Client: The target is a putative primase from a viral metagenome: MTIMSDYKSIEVQERLAGRYDLRLISRNKNEVLYKCKCPFHKADNGALTLAVMFISDFVHCYQCNYTSDLDTFFERVTAILYSKQTKGAKP

The starting minibinder is: SSEEIRRVIEGAIEIVRKKNKGEFSKEDEERMRRVVSALYDILDERVRPKSPELFIRGLILVAKLAASPDPIDEKEFRRDLEEVLGV

A model of the two together, with the target as the first chain:
């Protein structure tokens, strides 16, 4: 069974935001924008520099310039968390 | 229209000015949200069909406007935005 993600669903957005600690910036019919600390570089003072746009399917960190779609972002964040939690992780 | 695009550009620039001055109120946040929404609509309707690459560059500018806590170079931002929107 493939994982289906409806990023336009408010329920999906809120579930992902809770799971990955995203902060809501703006929600309207044209765009849903969250931000979080970028997991791909060390942010100054824990600044929330990574923007997540659920309607545009776009993720961007204005500080390290990481850019991707939502599927790629959530896959990579999950992989980072998993690799930190696993014992004897292999390359 | 070109006139609507220019108004949205000027709205975005005013947001940048307010952020750079440290004078960004709750009222300015509401204005920013309307400008961001309008920018997205223009990008999605007029830019994306012609150039997915310009659309991505435009989304980067929207991310800067909406999320950056740092000062934004106003002249550079305007130039980049005008280029993406074809003005």
């Amino acid at each position: 069974m493939t994982i289906m993600s409806d990023y336009k669903s408010i329920e999906v957005q809120e579930r992902l935001a809770g799971r990955y600690d995203l902060r809501l910036i703006s929600r309207n019919k044209n765009e849903v924008l969250y931000k979080c600390k970028c997991p791909f570089h060390k942010a100054d003072n824990g600044a929330l520099t990574l923007a997540v746009m659920f309607i545009s399917d776009f993720v961007h960190c204005y500080q390290c310039n990481y850019t991707s779609d939502l599927d790629t972002f959530f896959e990579r964040v999950t992989a980072i968390l998993y690799s930190k939690q696993t014992k004897g992780a292999k390359p | 229209s070109s006139e609507e695009i220019r108004r949205v550009i000027e709205g975005a620039i005013e947001i940048v000015r307010k952020k750079n001055k440290g004078e960004f109120s709750k009222e300015d946040e509401e204005r920013m949200r309307r400008v961001v929404s309008a920018l997205y609509d223009i990008l999605d309707e007029r830019v994306r069909p012609k150039s997915p690459e310009l659309f991505i560059r435009g989304l980067i500018l929207v991310a800067k406007l909406a999320a950056s806590p740092d000062p934004i170079d106003e002249k550079e931002f305007r130039r980049d935005l005008e280029e993406v929107l074809g003005v």

Consultant: Every structure and every effect on binding here is a computer model's prediction, not a measurement.

Client: What do the binder edits L59V and S68G do together?

Consultant: Leu59 rests on the target's Ser56 and Phe58, and Ser68, in a loop, on its Tyr62. The predicted effect is negative. No reliable bound arrangement emerges, and neither edit can be blamed alone.

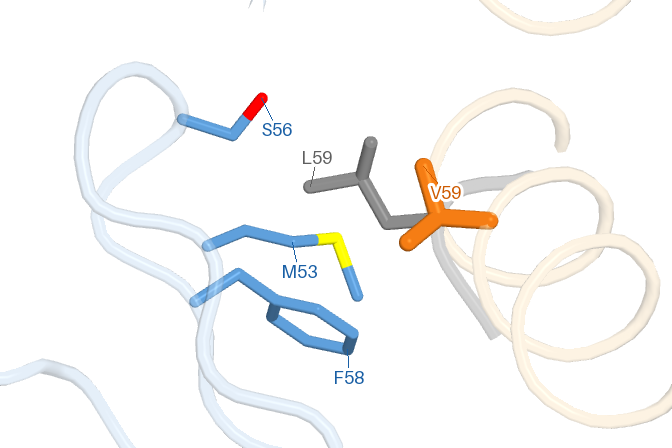
L59V near target Met53, Ser56 and Phe58, with the old side chain gray, the new one orange and target residues blue. Here and below, any dashes link polar atoms that lie close in one sampled model; the text follows the consensus of the predictions, so the two can differ.

Client: What about R33I?

Consultant: Arg33, in helix 2, lies against target Ser26. Isoleucine is predicted to impair binding. The binder's placement is uncertain, so contacts cannot explain why.

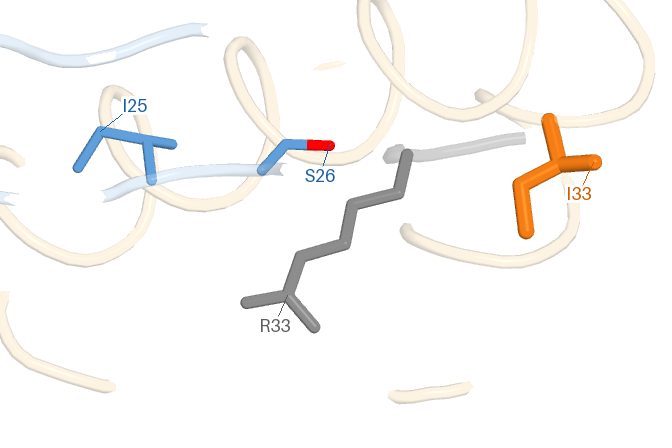
R33I laid onto the earlier design's pose, near target Ile25 and Ser26.

Client: And L59Y?

Consultant: This replaces the helix 3 leucine touching target Ser56 and Phe58. Predicted binding is weaker, with no dependable pose. Tyrosine may be too bulky here. The starting design remains the best design so far.

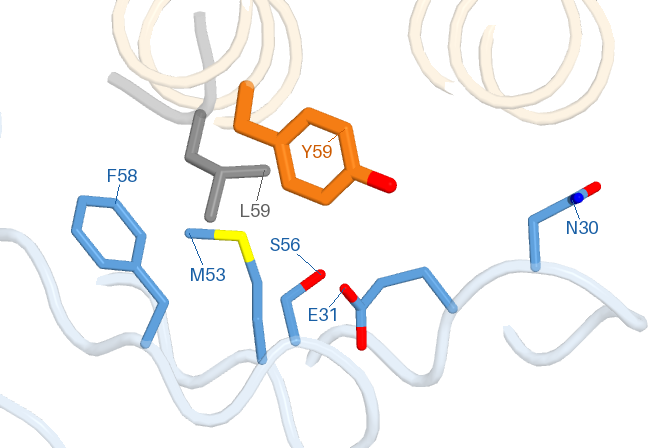
L59Y near target Asn30, Glu31, Met53, Ser56 and Phe58.

Client: How does G11A with D44H fare?

Consultant: Neither Gly11 in helix 1 nor Asp44 in helix 2 touches the target consistently. This design is predicted to bind far better, and both edits carry forward. Ala11 still makes no steady contact, but His44 hydrogen-bonds to the target's Glu31, Ser56 and Asn30 backbone. Binder Ser37 and Asp41 gain hydrogen bonds to target Asn28, and Tyr40 meets target Leu33. Trading an acid for a hydrogen-bond donor beside Glu31 plausibly helps, though Ala11 may contribute by steadying its helix.

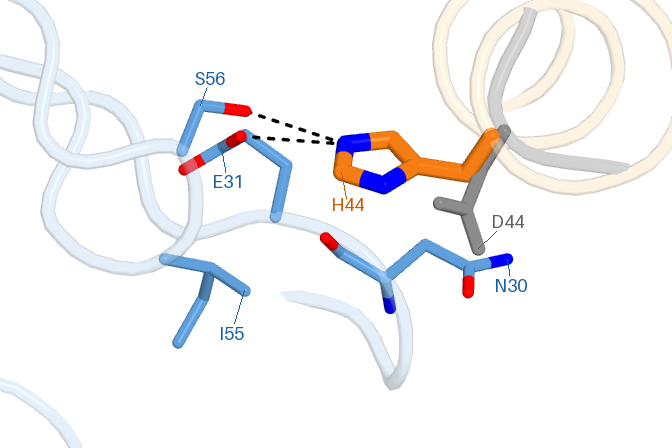
D44H, with the old binder laid onto the new pose, near target Asn30, Glu31, Ile55 and Ser56.

Client: What does adding F55Y do?

Consultant: Phe55, in helix 3, only grazes target Ser56. The edit is strongly disfavored by the calculation. Tyr55 hydrogen-bonds to that serine, while His44 loses its bonds to target Asn30, Glu31 and Ser56. The added hydroxyl may compete with the histidine.

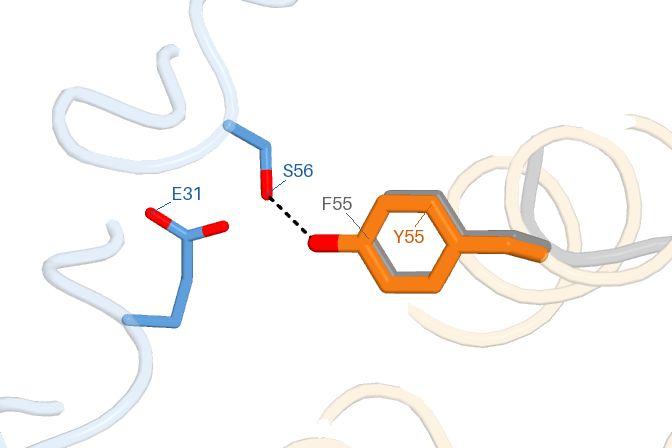
F55Y near target Glu31 and Ser56.

Client: And P69R, in the binder's loop?

Consultant: Pro69 sits against target Ala47, Thr49 and Tyr62. Predicted binding is much weaker. There is no trustworthy pose to interpret, but a long, charged side chain may substitute poorly for a compact, rigid ring.

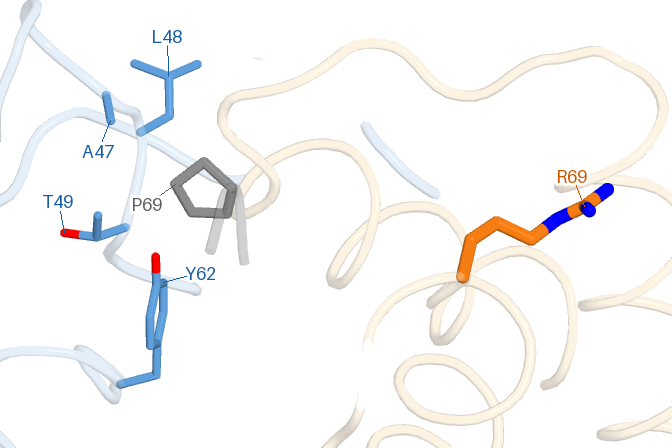
P69R laid onto the earlier design's pose, near target Ala47, Leu48, Thr49 and Tyr62.

Client: What about L59Q with P69F?

Consultant: In the best design so far, Leu59 touches target Met53 and Phe58, and Pro69 the patch around target Tyr62. The pair is predicted to bind worse. Gln59 keeps both neighbors and hydrogen-bonds to target Ser56, while Phe69 only brushes target Lys35 and Tyr62. Either polarity on a greasy surface or looser loop packing could be responsible.

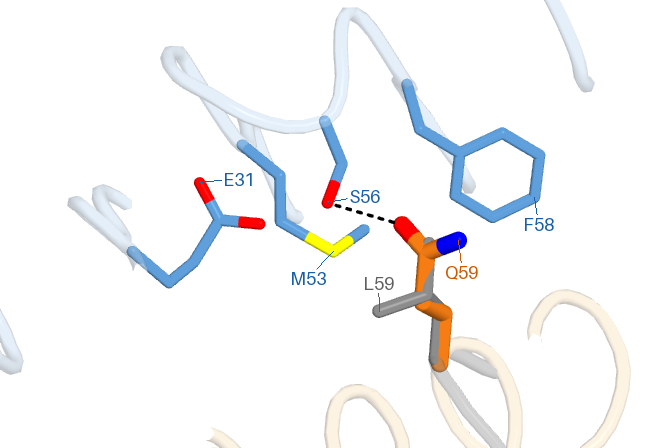
L59Q near target Glu31, Met53, Ser56 and Phe58.

Client: How does L59Y fare now that His44 is present?

Consultant: It removes the leucine lying on target Met53 and Phe58. The predicted effect is strongly negative, again without a credible pose. Crowding by the larger ring remains a possible reason.

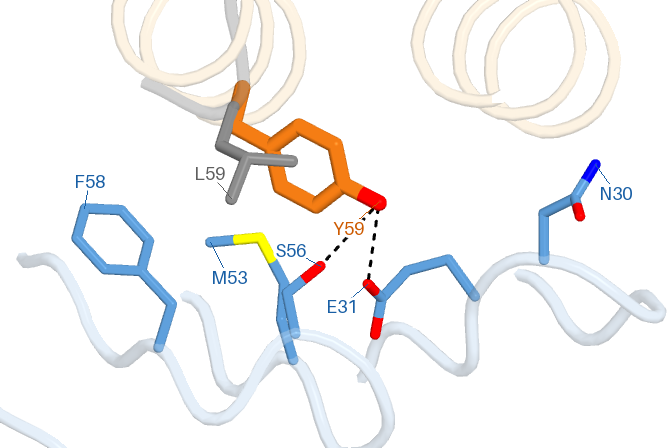
L59Y beside target Asn30, Glu31, Met53, Ser56 and Phe58.

Client: And D41E together with F55Y?

Consultant: Asp41, in helix 2, hydrogen-bonds to target Asn28 and Asn30 and forms a salt bridge with target Lys29; Phe55 skims target Ser56. This design is predicted to bind far worse. Glu41 scarcely reaches Asn30, Tyr55 only skims Ser56, and His44 loses its bond to target Glu31. Glutamate may be too long for this polar turn, but F55Y is already costly alone.

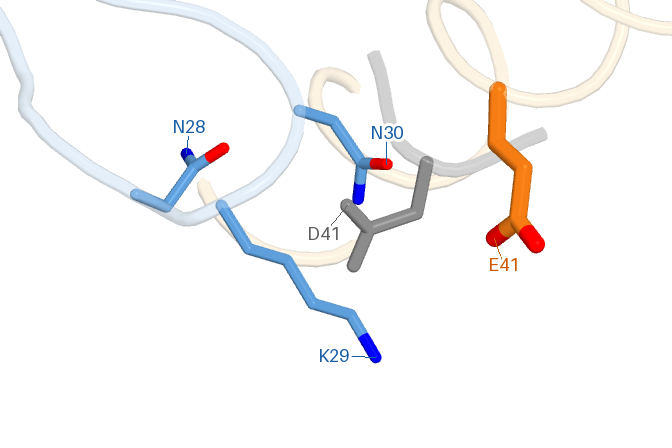
D41E near target Asn28, Lys29 and Asn30.

Client: What happens with F55G and S68E?

Consultant: Phe55 lightly touches target Ser56, and Ser68 leans on target Tyr62. The calculation disfavors the pair. Gly55 has no steady contact, although Glu68 adds a backbone hydrogen bond to Tyr62 and binder Arg48 bonds to Ser56. Glycine may loosen helix 3, but the edits' effects cannot be separated.

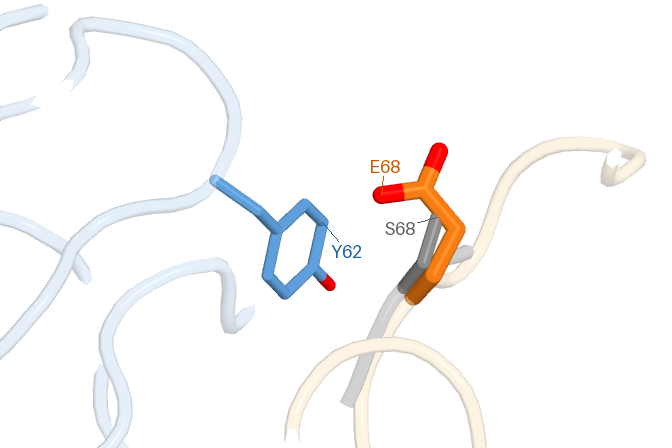
S68E beside target Tyr62.

Client: What about H44N?

Consultant: His44 hydrogen-bonds to target Asn30, Glu31 and Ser56. Asparagine is predicted to impair binding greatly. It makes no lasting contact, Tyr40 leaves target Leu33 and Met53, and Asp41 loses its bond to target Asn28. Like the original aspartate, it probably lacks histidine's reach.

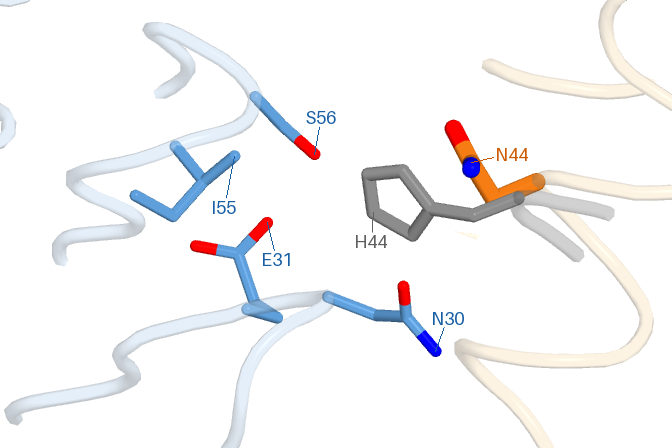
H44N near target Asn30, Glu31, Ile55 and Ser56.

Client: And I56T?

Consultant: The binder's Ile56, in helix 3, rests on target Phe58. The edit is predicted to improve binding and joins the best design so far. Thr56 touches the same ring, so contacts do not explain the gain; a smaller, more polar branched residue may simply fit better.

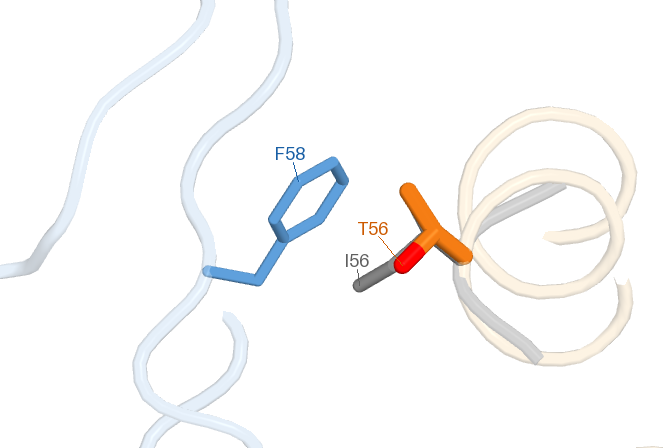
I56T beside target Phe58.

Client: What does Y40D do?

Consultant: Tyr40, in helix 2, covers target Glu31, Leu33 and Met53. Predicted binding is far weaker. Asp40 hydrogen-bonds to target Asn28 but gives up Leu33 and Met53. Lost hydrophobic contact and a negative charge against Glu31 are likely reasons.

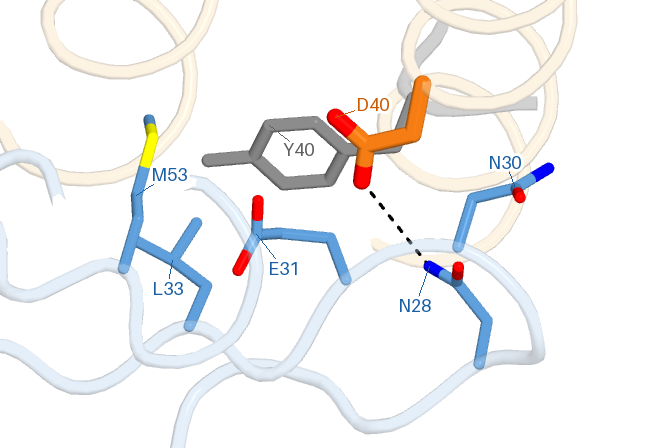
Y40D near target Asn28, Asn30, Glu31, Leu33 and Met53.

Client: How about T56S?

Consultant: Thr56 lies against target Phe58. The predicted effect is negative. The new serine hardly reaches the ring, and Asp41 loses its salt bridge to target Lys29. Threonine's methyl group seems to supply useful packing.

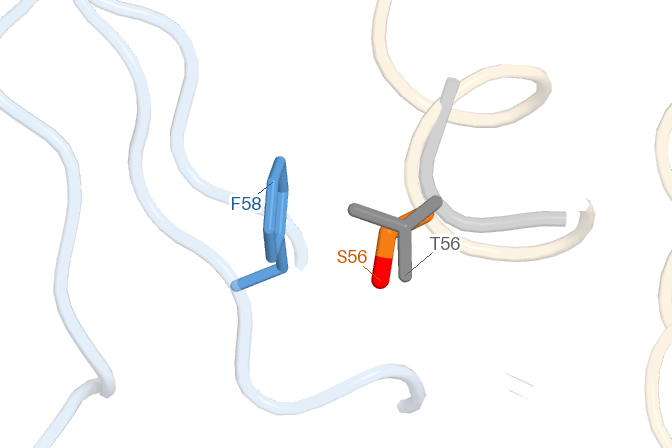
T56S beside target Phe58.

Client: And E45A?

Consultant: Glu45, in helix 2, forms a salt bridge with target Lys29 and a hydrogen bond with target Asn30. Alanine is heavily disfavored by the calculation. It holds no steady contact, suggesting that those polar interactions help anchor the helix.

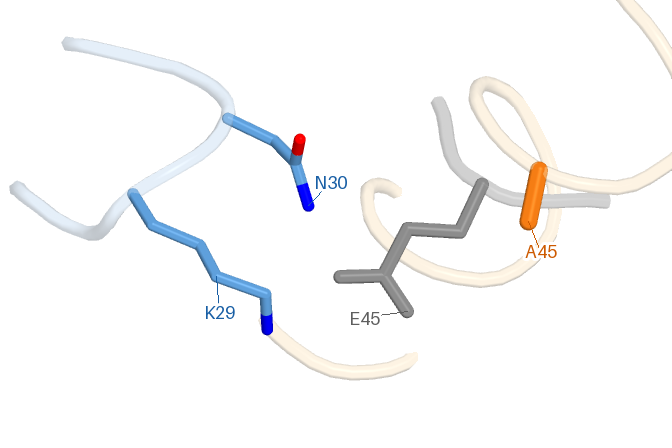
E45A near target Lys29 and Asn30.

Client: What about Y40L?

Consultant: Tyr40 again starts out on target Glu31, Leu33 and Met53. Predicted binding is stronger, so this edit is kept. Leu40 retains Glu31 and Leu33, His44 now also presses against Glu31, and the backbone of binder Ala66 hydrogen-bonds to target Lys35. A smaller hydrophobic side chain may let both helices settle more snugly.

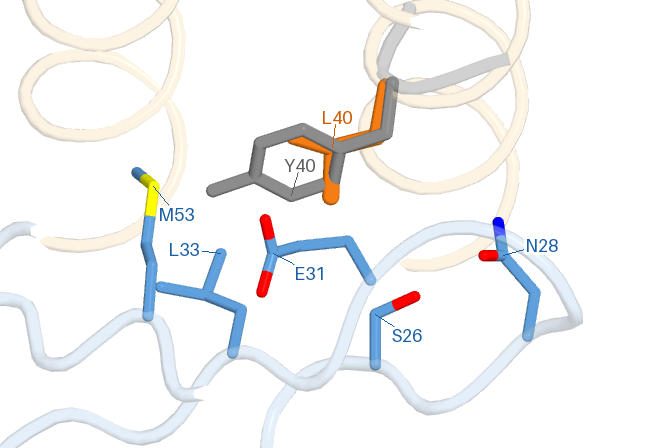
Y40L near target Ser26, Asn28, Glu31, Leu33 and Met53.

Client: How does F55V fare?

Consultant: Phe55 makes only glancing contact with target Ser56. The design is predicted to bind worse. Val55 has no consistent target contact, and binder Asp70 loses its hydrogen bond to target Tyr62. Phenylalanine may support the binder's own fold.

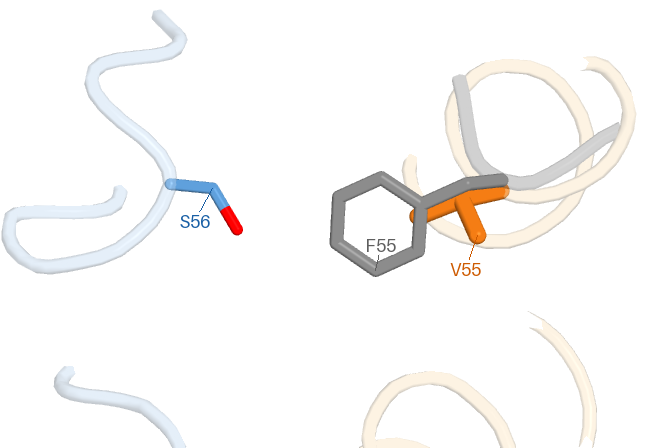
F55V beside target Ser56.

Client: And A66W with S68V?

Consultant: Ala66, in helix 3, bonds through its backbone to target Lys35, and Ser68 touches target Tyr62. The predicted effect is strongly negative. Trp66 lies across target Ile25, Lys35 and Ala51, but Val68 loses Tyr62, Leu40 leaves target Leu33, and binder Ala67 leaves target Thr49. Tryptophan may wedge the surfaces apart, though valine could share the blame.

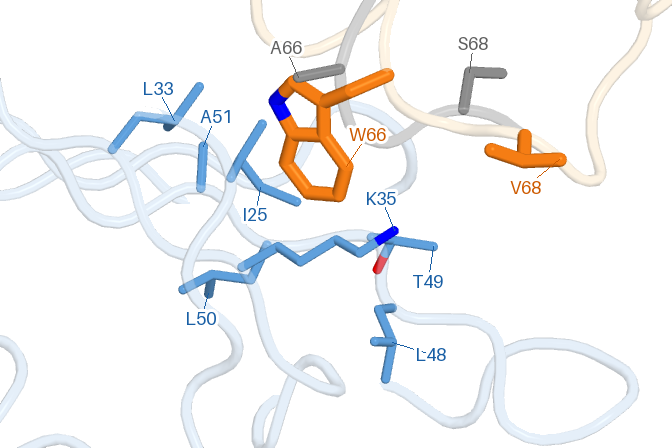
A66W and S68V near target Ile25, Leu33, Lys35, Thr49 and Ala51.

Client: Which design is best overall?

Consultant: The one carrying G11A, Y40L, D44H and I56T, which is predicted to bind far better than the start: SSEEIRRVIEAAIEIVRKKNKGEFSKEDEERMRRVVSALLDILHERVRPKSPELFTRGLILVAKLAASPDPIDEKEFRRDLEEVLGV

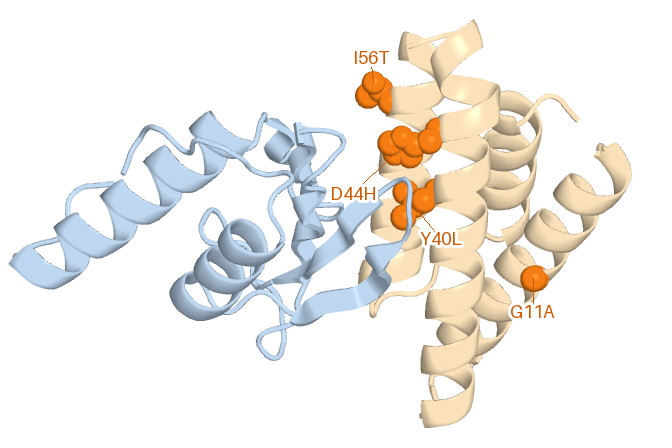
The final complex, with the target pale blue, the binder pale orange and side chains that differ from the start as orange spheres.

Client: So what does this target want from a binder?

Consultant: On helix 2, the predictions favor a polar network around the target's Asn28 to Glu31 turn: Asp41 and Glu45 pairing with target Lys29, and His44 bridging target Asn30, Glu31 and Ser56. Beside them, position 40 suits a medium-sized hydrophobic residue such as leucine, against target Leu33.

On helix 3, they favor Leu59 against target Met53 and Phe58, a small, branched Thr56 on that same ring, and Phe55 despite its slight contact. Near target Lys35 and Tyr62, they favor keeping Pro69 and, on the evidence of paired edits only, the small Ala66 and Ser68.

They disfavor an acid at binder position 40, shorter side chains at 44 or 45, and tyrosine at 55 or 59. A new hydrogen bond or broader contact tends to accompany weaker predicted binding when existing interactions are lost along the way.